# Editing a minibinder against a Peptoniphilus nitroreductase

The target was a nitroreductase from Peptoniphilus, possibly one domain of the full protein.

Target sequence: MLKDLIKERRSIRQYKEDAVDKELVKELLKFSLMGPSYKSARPVEFLVVDDKEVLEKLSGVGSFSTKYIADVPMAIVILADTETTTTWVEESAISAAYFQLLAKEEGLDTCWVNLKEGEASNGEEIQAYLKSFLNFPKNLKAVCMIPVGYGNERVRKRKDFEVDEKIHYNTF

The site combined a helical patch (Phe64, Ser65, Lys67, Tyr68, Asp71) with loops carrying Arg13, Gln14, Ser121 and a basic stretch from Arg154 to Lys159.

The starting binder had 77 residues and three helices: QNLANLTEEELKELAREMKKKAEEKIAEIEAKNPDKEEVLKLKEAIEKKYLKEFFDILDANEDIEDPEPYYEIFDSF

All structures here were computed, and each verdict reflects a predicted score for the interface, with no affinity measured. Each trial edited the parent, meaning the best design up to that point.

## Trial 1: E62D and I64D

In the binder's loop, Glu62 formed a salt bridge with target Arg154, while Ile64 lay against target Arg156 and hydrogen-bonded to it through the backbone. Predicted affinity fell with two aspartates there. Asp64 took over the Arg154 bridge and touched target Lys157, but Asp62 had no steady partner. Extra negative charge apparently did not repay the lost contacts.

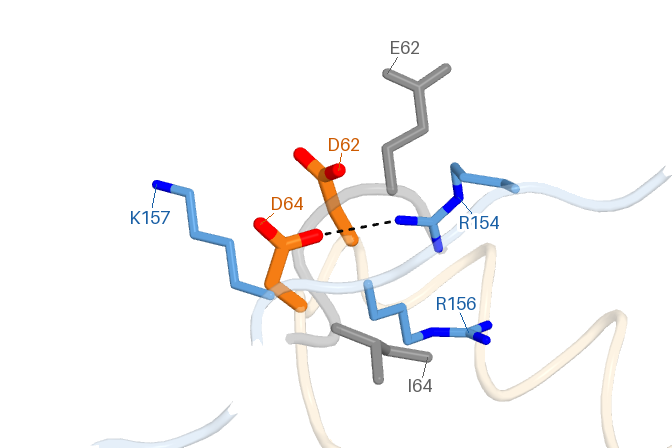
I64D and E62D near target Arg154, Arg156 and Lys157, with old side chains gray, new ones orange and target residues blue. Here and below, any dashes link polar atoms that lie close in one sampled model; only those that persist from model to model count as bonds in the text.

## Trial 2: D66W and F77V

Binder Asp66 and Phe77 only grazed target Arg10 and Ser63, respectively. The variant was far inferior by the score and could not be placed reliably. Such faint contacts do not explain the loss.

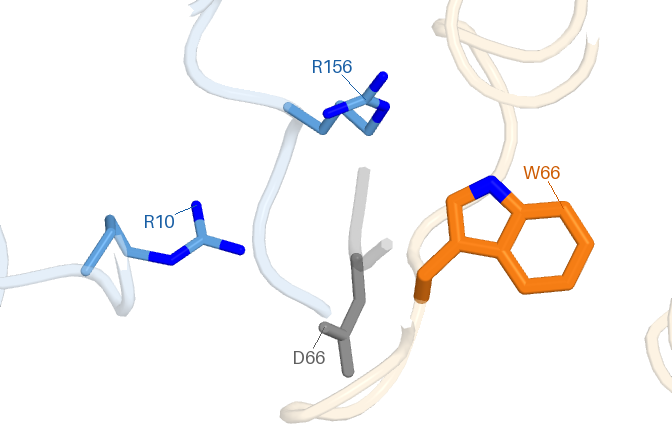
D66W beside target Arg10 and Arg156.

## Trial 3: F55N and F74G

Binder Phe55 rested on target Arg13, Gln14 and Tyr68, and binder Phe74 on target Phe64. Replacing both was expected to reduce affinity greatly. No dependable binding geometry emerged. Two rings were gone, and glycine may also have loosened helix 3.

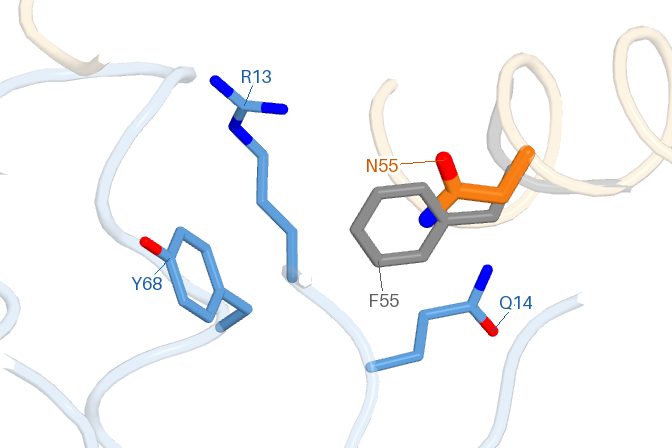
F55N with target Arg13, Gln14 and Tyr68.

## Trial 4: E23G and E65K

Binder Glu23 brushed target Phe64, while binder Glu65 touched target Lys159 and made a backbone hydrogen bond to target Arg10. Predicted affinity fell sharply, leaving the binder's position uncertain. Glycine could have weakened helix 1, and the basic target loop may have repelled lysine.

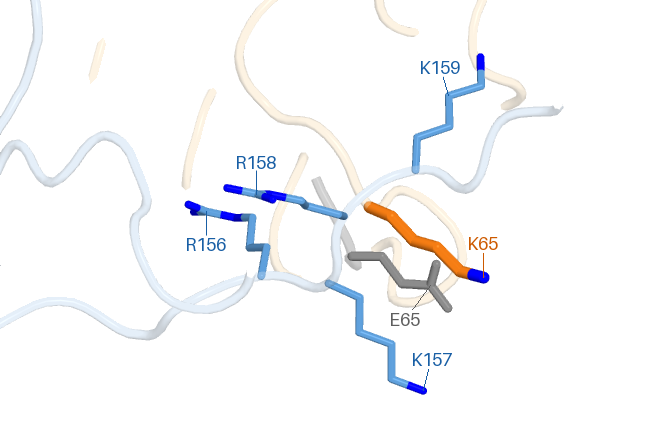
E65K by target Arg156 through Lys159.

## Trial 5: E23N and E44M

Binder Glu23 lay at the fringe of target Phe64, and binder Glu44, in helix 2, leaned on target Lys67. This pair was superior by the score and became the parent. Asn23 stayed peripheral, whereas Met44 spanned target Gly60, Lys67 and Ser121. Broader packing by a flexible, nonpolar chain is a plausible reason, though neither edit was tried alone.

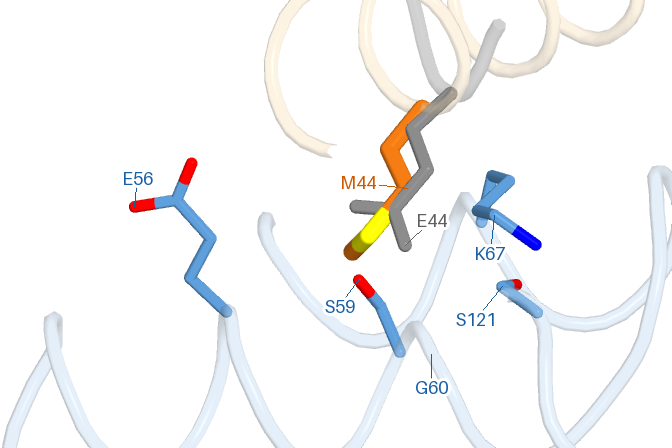
E44M among target Gly60, Lys67 and Ser121.

## Trial 6: E47Q and E62P

Binder Glu47 touched target Phe64 and paired with target Lys67, while binder Glu62 paired with target Arg154. The edits were expected to enhance affinity, and both were carried forward. Gln47 kept its packing and hydrogen-bonded to Lys67, and Pro62 still lay against Arg154. Both salt bridges therefore seemed dispensable, perhaps because proline steadied the loop and glutamine cost less to bury.

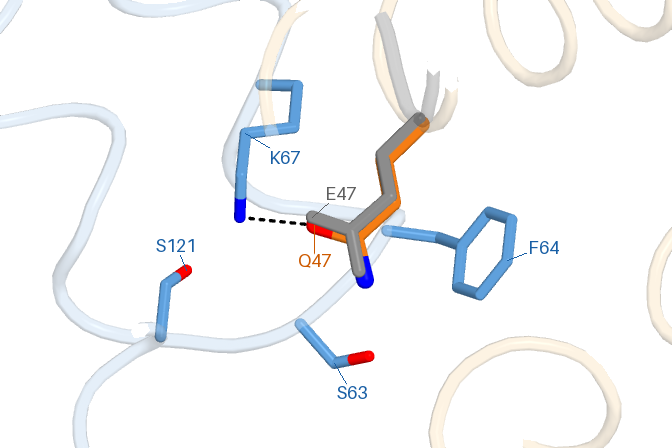
E47Q next to target Phe64 and Lys67.

## Trial 7: Q47K and K52N

In helix 2, binder Gln47 hydrogen-bonded to target Lys67, and binder Lys52 bridged to target Asp71. A steep fall in predicted affinity followed, with no trustworthy model of the complex. Putting a lysine opposite Lys67 probably caused repulsion, possibly compounded by removing a partner of Asp71.

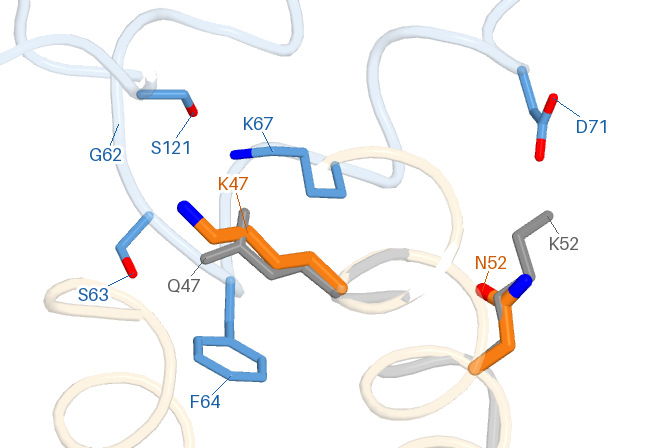
Q47K and K52N, overlaid on the parent's pose, near target Phe64, Lys67 and Asp71.

## Trial 8: K19F and L51I

Binder Lys19, in helix 1, contacted target Phe64, while binder Leu51 nestled against target Ser65, Lys67 and Tyr68. The result was inferior by the score. Both new side chains touched only Phe64, suggesting that branched isoleucine could not reproduce leucine's wider fit.

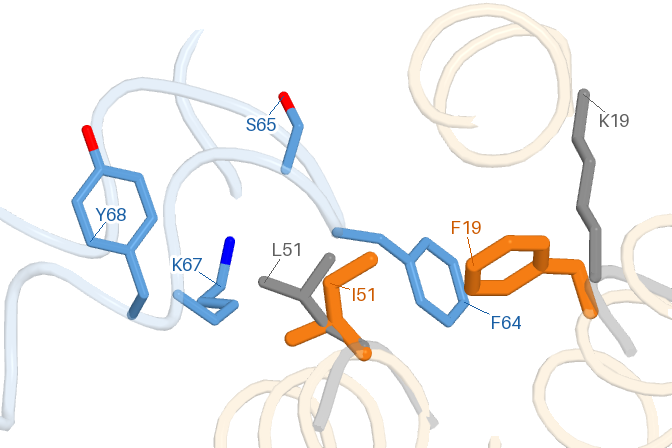
L51I and K19F with target Phe64, Ser65, Lys67 and Tyr68.

## Trial 9: F55Q and E65G

Binder Phe55 covered target Arg13, Gln14 and Tyr68, and binder Glu65 now hydrogen-bonded to the backbone of target Lys159. Predicted affinity was essentially unchanged, so the parent stayed. Gln55 retained only Gln14, and Gly65 made little contact. New hydrogen bonds from binder Lys52 and Asp59 to target Gln14 may have compensated.

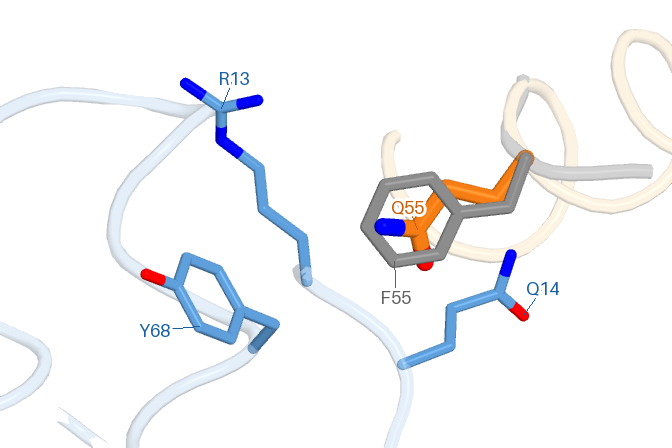
F55Q facing target Arg13, Gln14 and Tyr68.

## Trial 10: K19A and F74M

Binder Lys19 and Phe74 both pressed on target Phe64. Predicted affinity rose, making this variant the parent. Ala19 and Met74 both kept that contact, and binder Leu51 joined them. A smaller residue and a more flexible one may together have let the target's ring settle between the helices.

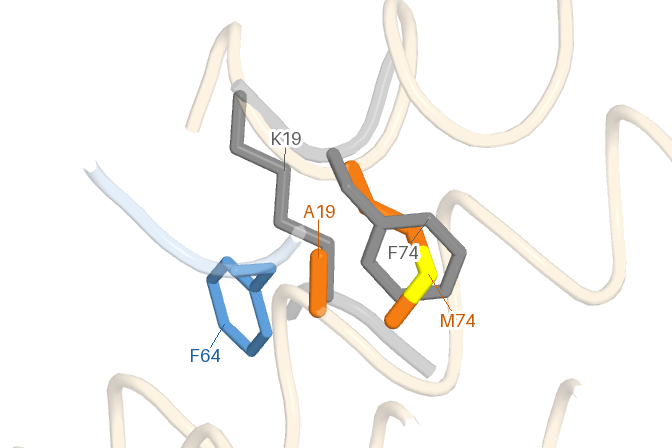
F74M and K19A around target Phe64.

## Trial 11: D59T and D75P

Binder Asp59 skimmed target Gln14 and Arg156, whereas binder Asp75 hydrogen-bonded to the target's Ser65 side chain and the backbone of Phe64 and Ser65. By the score, the pair was greatly inferior, and its placement was unresolved. Proline cannot supply that network and probably distorted helix 3.

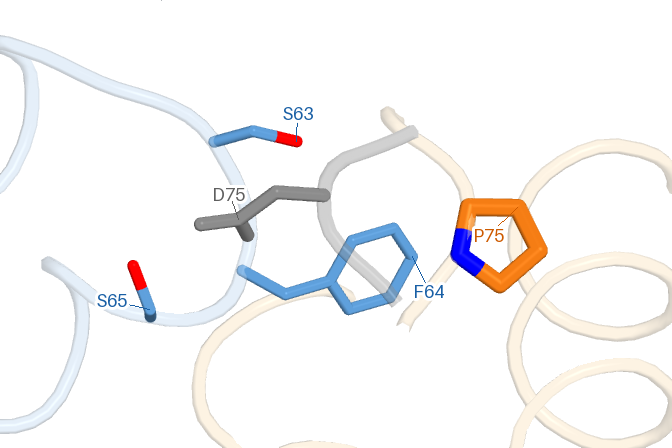
D75P, overlaid on the parent's pose, by target Ser63, Phe64 and Ser65.

## Trial 12: A19V and E65L

Binder Ala19 touched target Phe64, and binder Glu65 lay along target Arg158 and Lys159, bonding to the latter's backbone. These edits were expected to reduce affinity. Leu65 touched target Lys157 and Lys159 without that bond. Val19 still met Phe64, but binder Leu51 no longer did, so crowding or the missing bond could have been responsible.

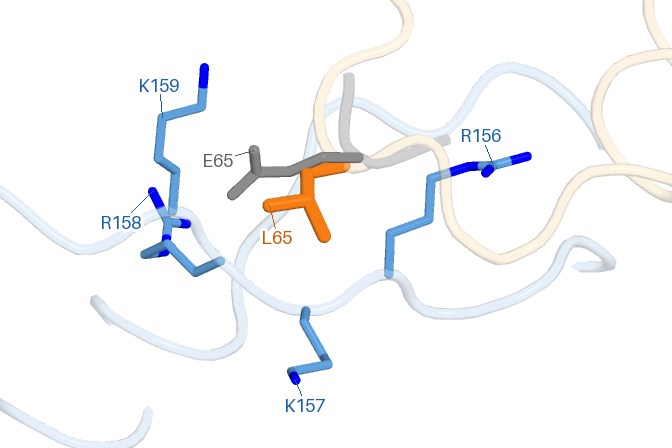
E65L alongside target Arg156 through Lys159.

## Trial 13: E65L and M74V

Binder Glu65 held the backbone of target Lys159, and binder Met74 flanked target Phe64. Predicted affinity dropped a long way. Leu65 and Val74 still touched those partners, but the hydrogen bond vanished and binder Ala19 lost Phe64. Valine, short and less comfortable in helices, may have disturbed the fit around the ring.

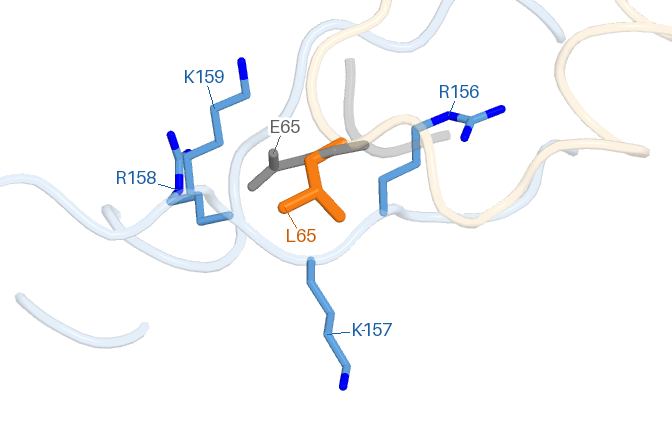
E65L near target Arg156, Lys157, Arg158 and Lys159.

## Trial 14: M44P and M74F

Binder Met44 reached target Gly60, Lys67 and Ser121, while binder Met74 met target Phe64. The variant proved far inferior by the score. Phe74 kept Phe64, but Pro44 scarcely reached Lys67. Binder Ala19 lost Phe64, and binder Leu40 lost target Ser121 and Asn122. Proline likely disrupted this part of helix 2.

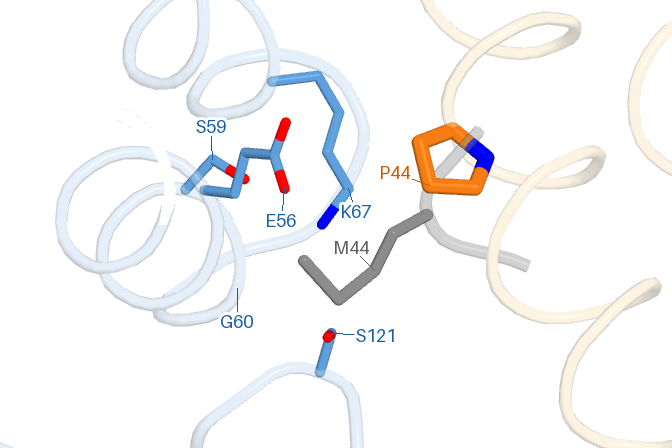
M44P opposite target Gly60, Lys67 and Ser121.

## Trial 15: F55D and I64E

Binder Phe55 sat on target Arg13, Gln14 and Tyr68, and the backbone of binder Ile64 bonded to target Arg156. The two acids were expected to reduce affinity substantially. Asp55 merely brushed Gln14, Glu64 hardly met Arg156, and binder Lys52 lost its bridge to target Asp71. Charge matching seemed a poor substitute for close contact.

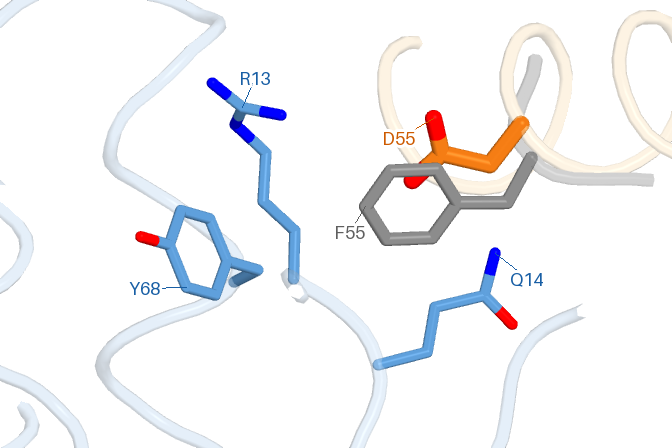
F55D beside target Arg13, Gln14 and Tyr68.

## The design with K19A, E23N, E44M, E47Q, E62P and F74M

The best design came from trial 10 and included the edits of trials 5 and 6. It was far superior to the start by the score, with a confidently predicted interface.

Final sequence: QNLANLTEEELKELAREMAKKANEKIAEIEAKNPDKEEVLKLKMAIQKKYLKEFFDILDANPDIEDPEPYYEIMDSF

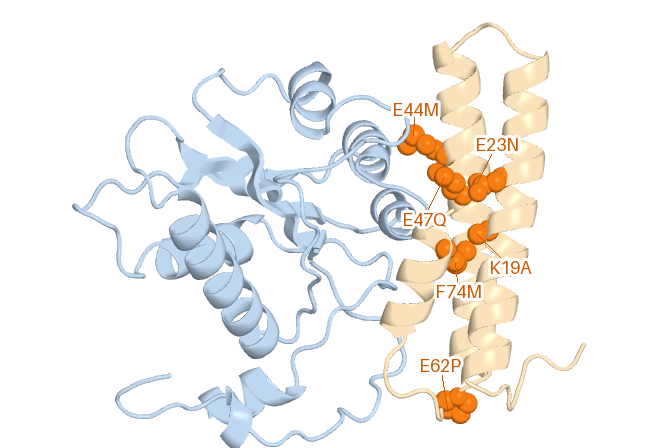
The final complex, with the target pale blue, the binder pale orange and side chains differing from the start as orange spheres.

## What this target wants

The predictions favored a nonpolar cradle for target Phe64, made of small Ala19 and Ala22 with Leu51 and flexible Met74. Around target Lys67, they favored binder Met44 for packing and neutral Gln47 for hydrogen bonding. Since edits came in pairs, these individual preferences remain inferences.

The best model also kept binder Asp75 bonded to target Ser65, binder Lys48 and Lys52 paired with target Asp71, and binder Glu68 paired with target Arg13. The binder's loop held target Arg156 through backbone bonds and carried Pro62 against target Arg154. Binder Phe55 and Glu65 were replaceable in one combination, where new hydrogen bonds appeared.

The predictions disfavored pairs that put proline or glycine into binder helices, valine or isoleucine around target Phe64, lysine opposite the target's basic residues, or an acid at binder position 64.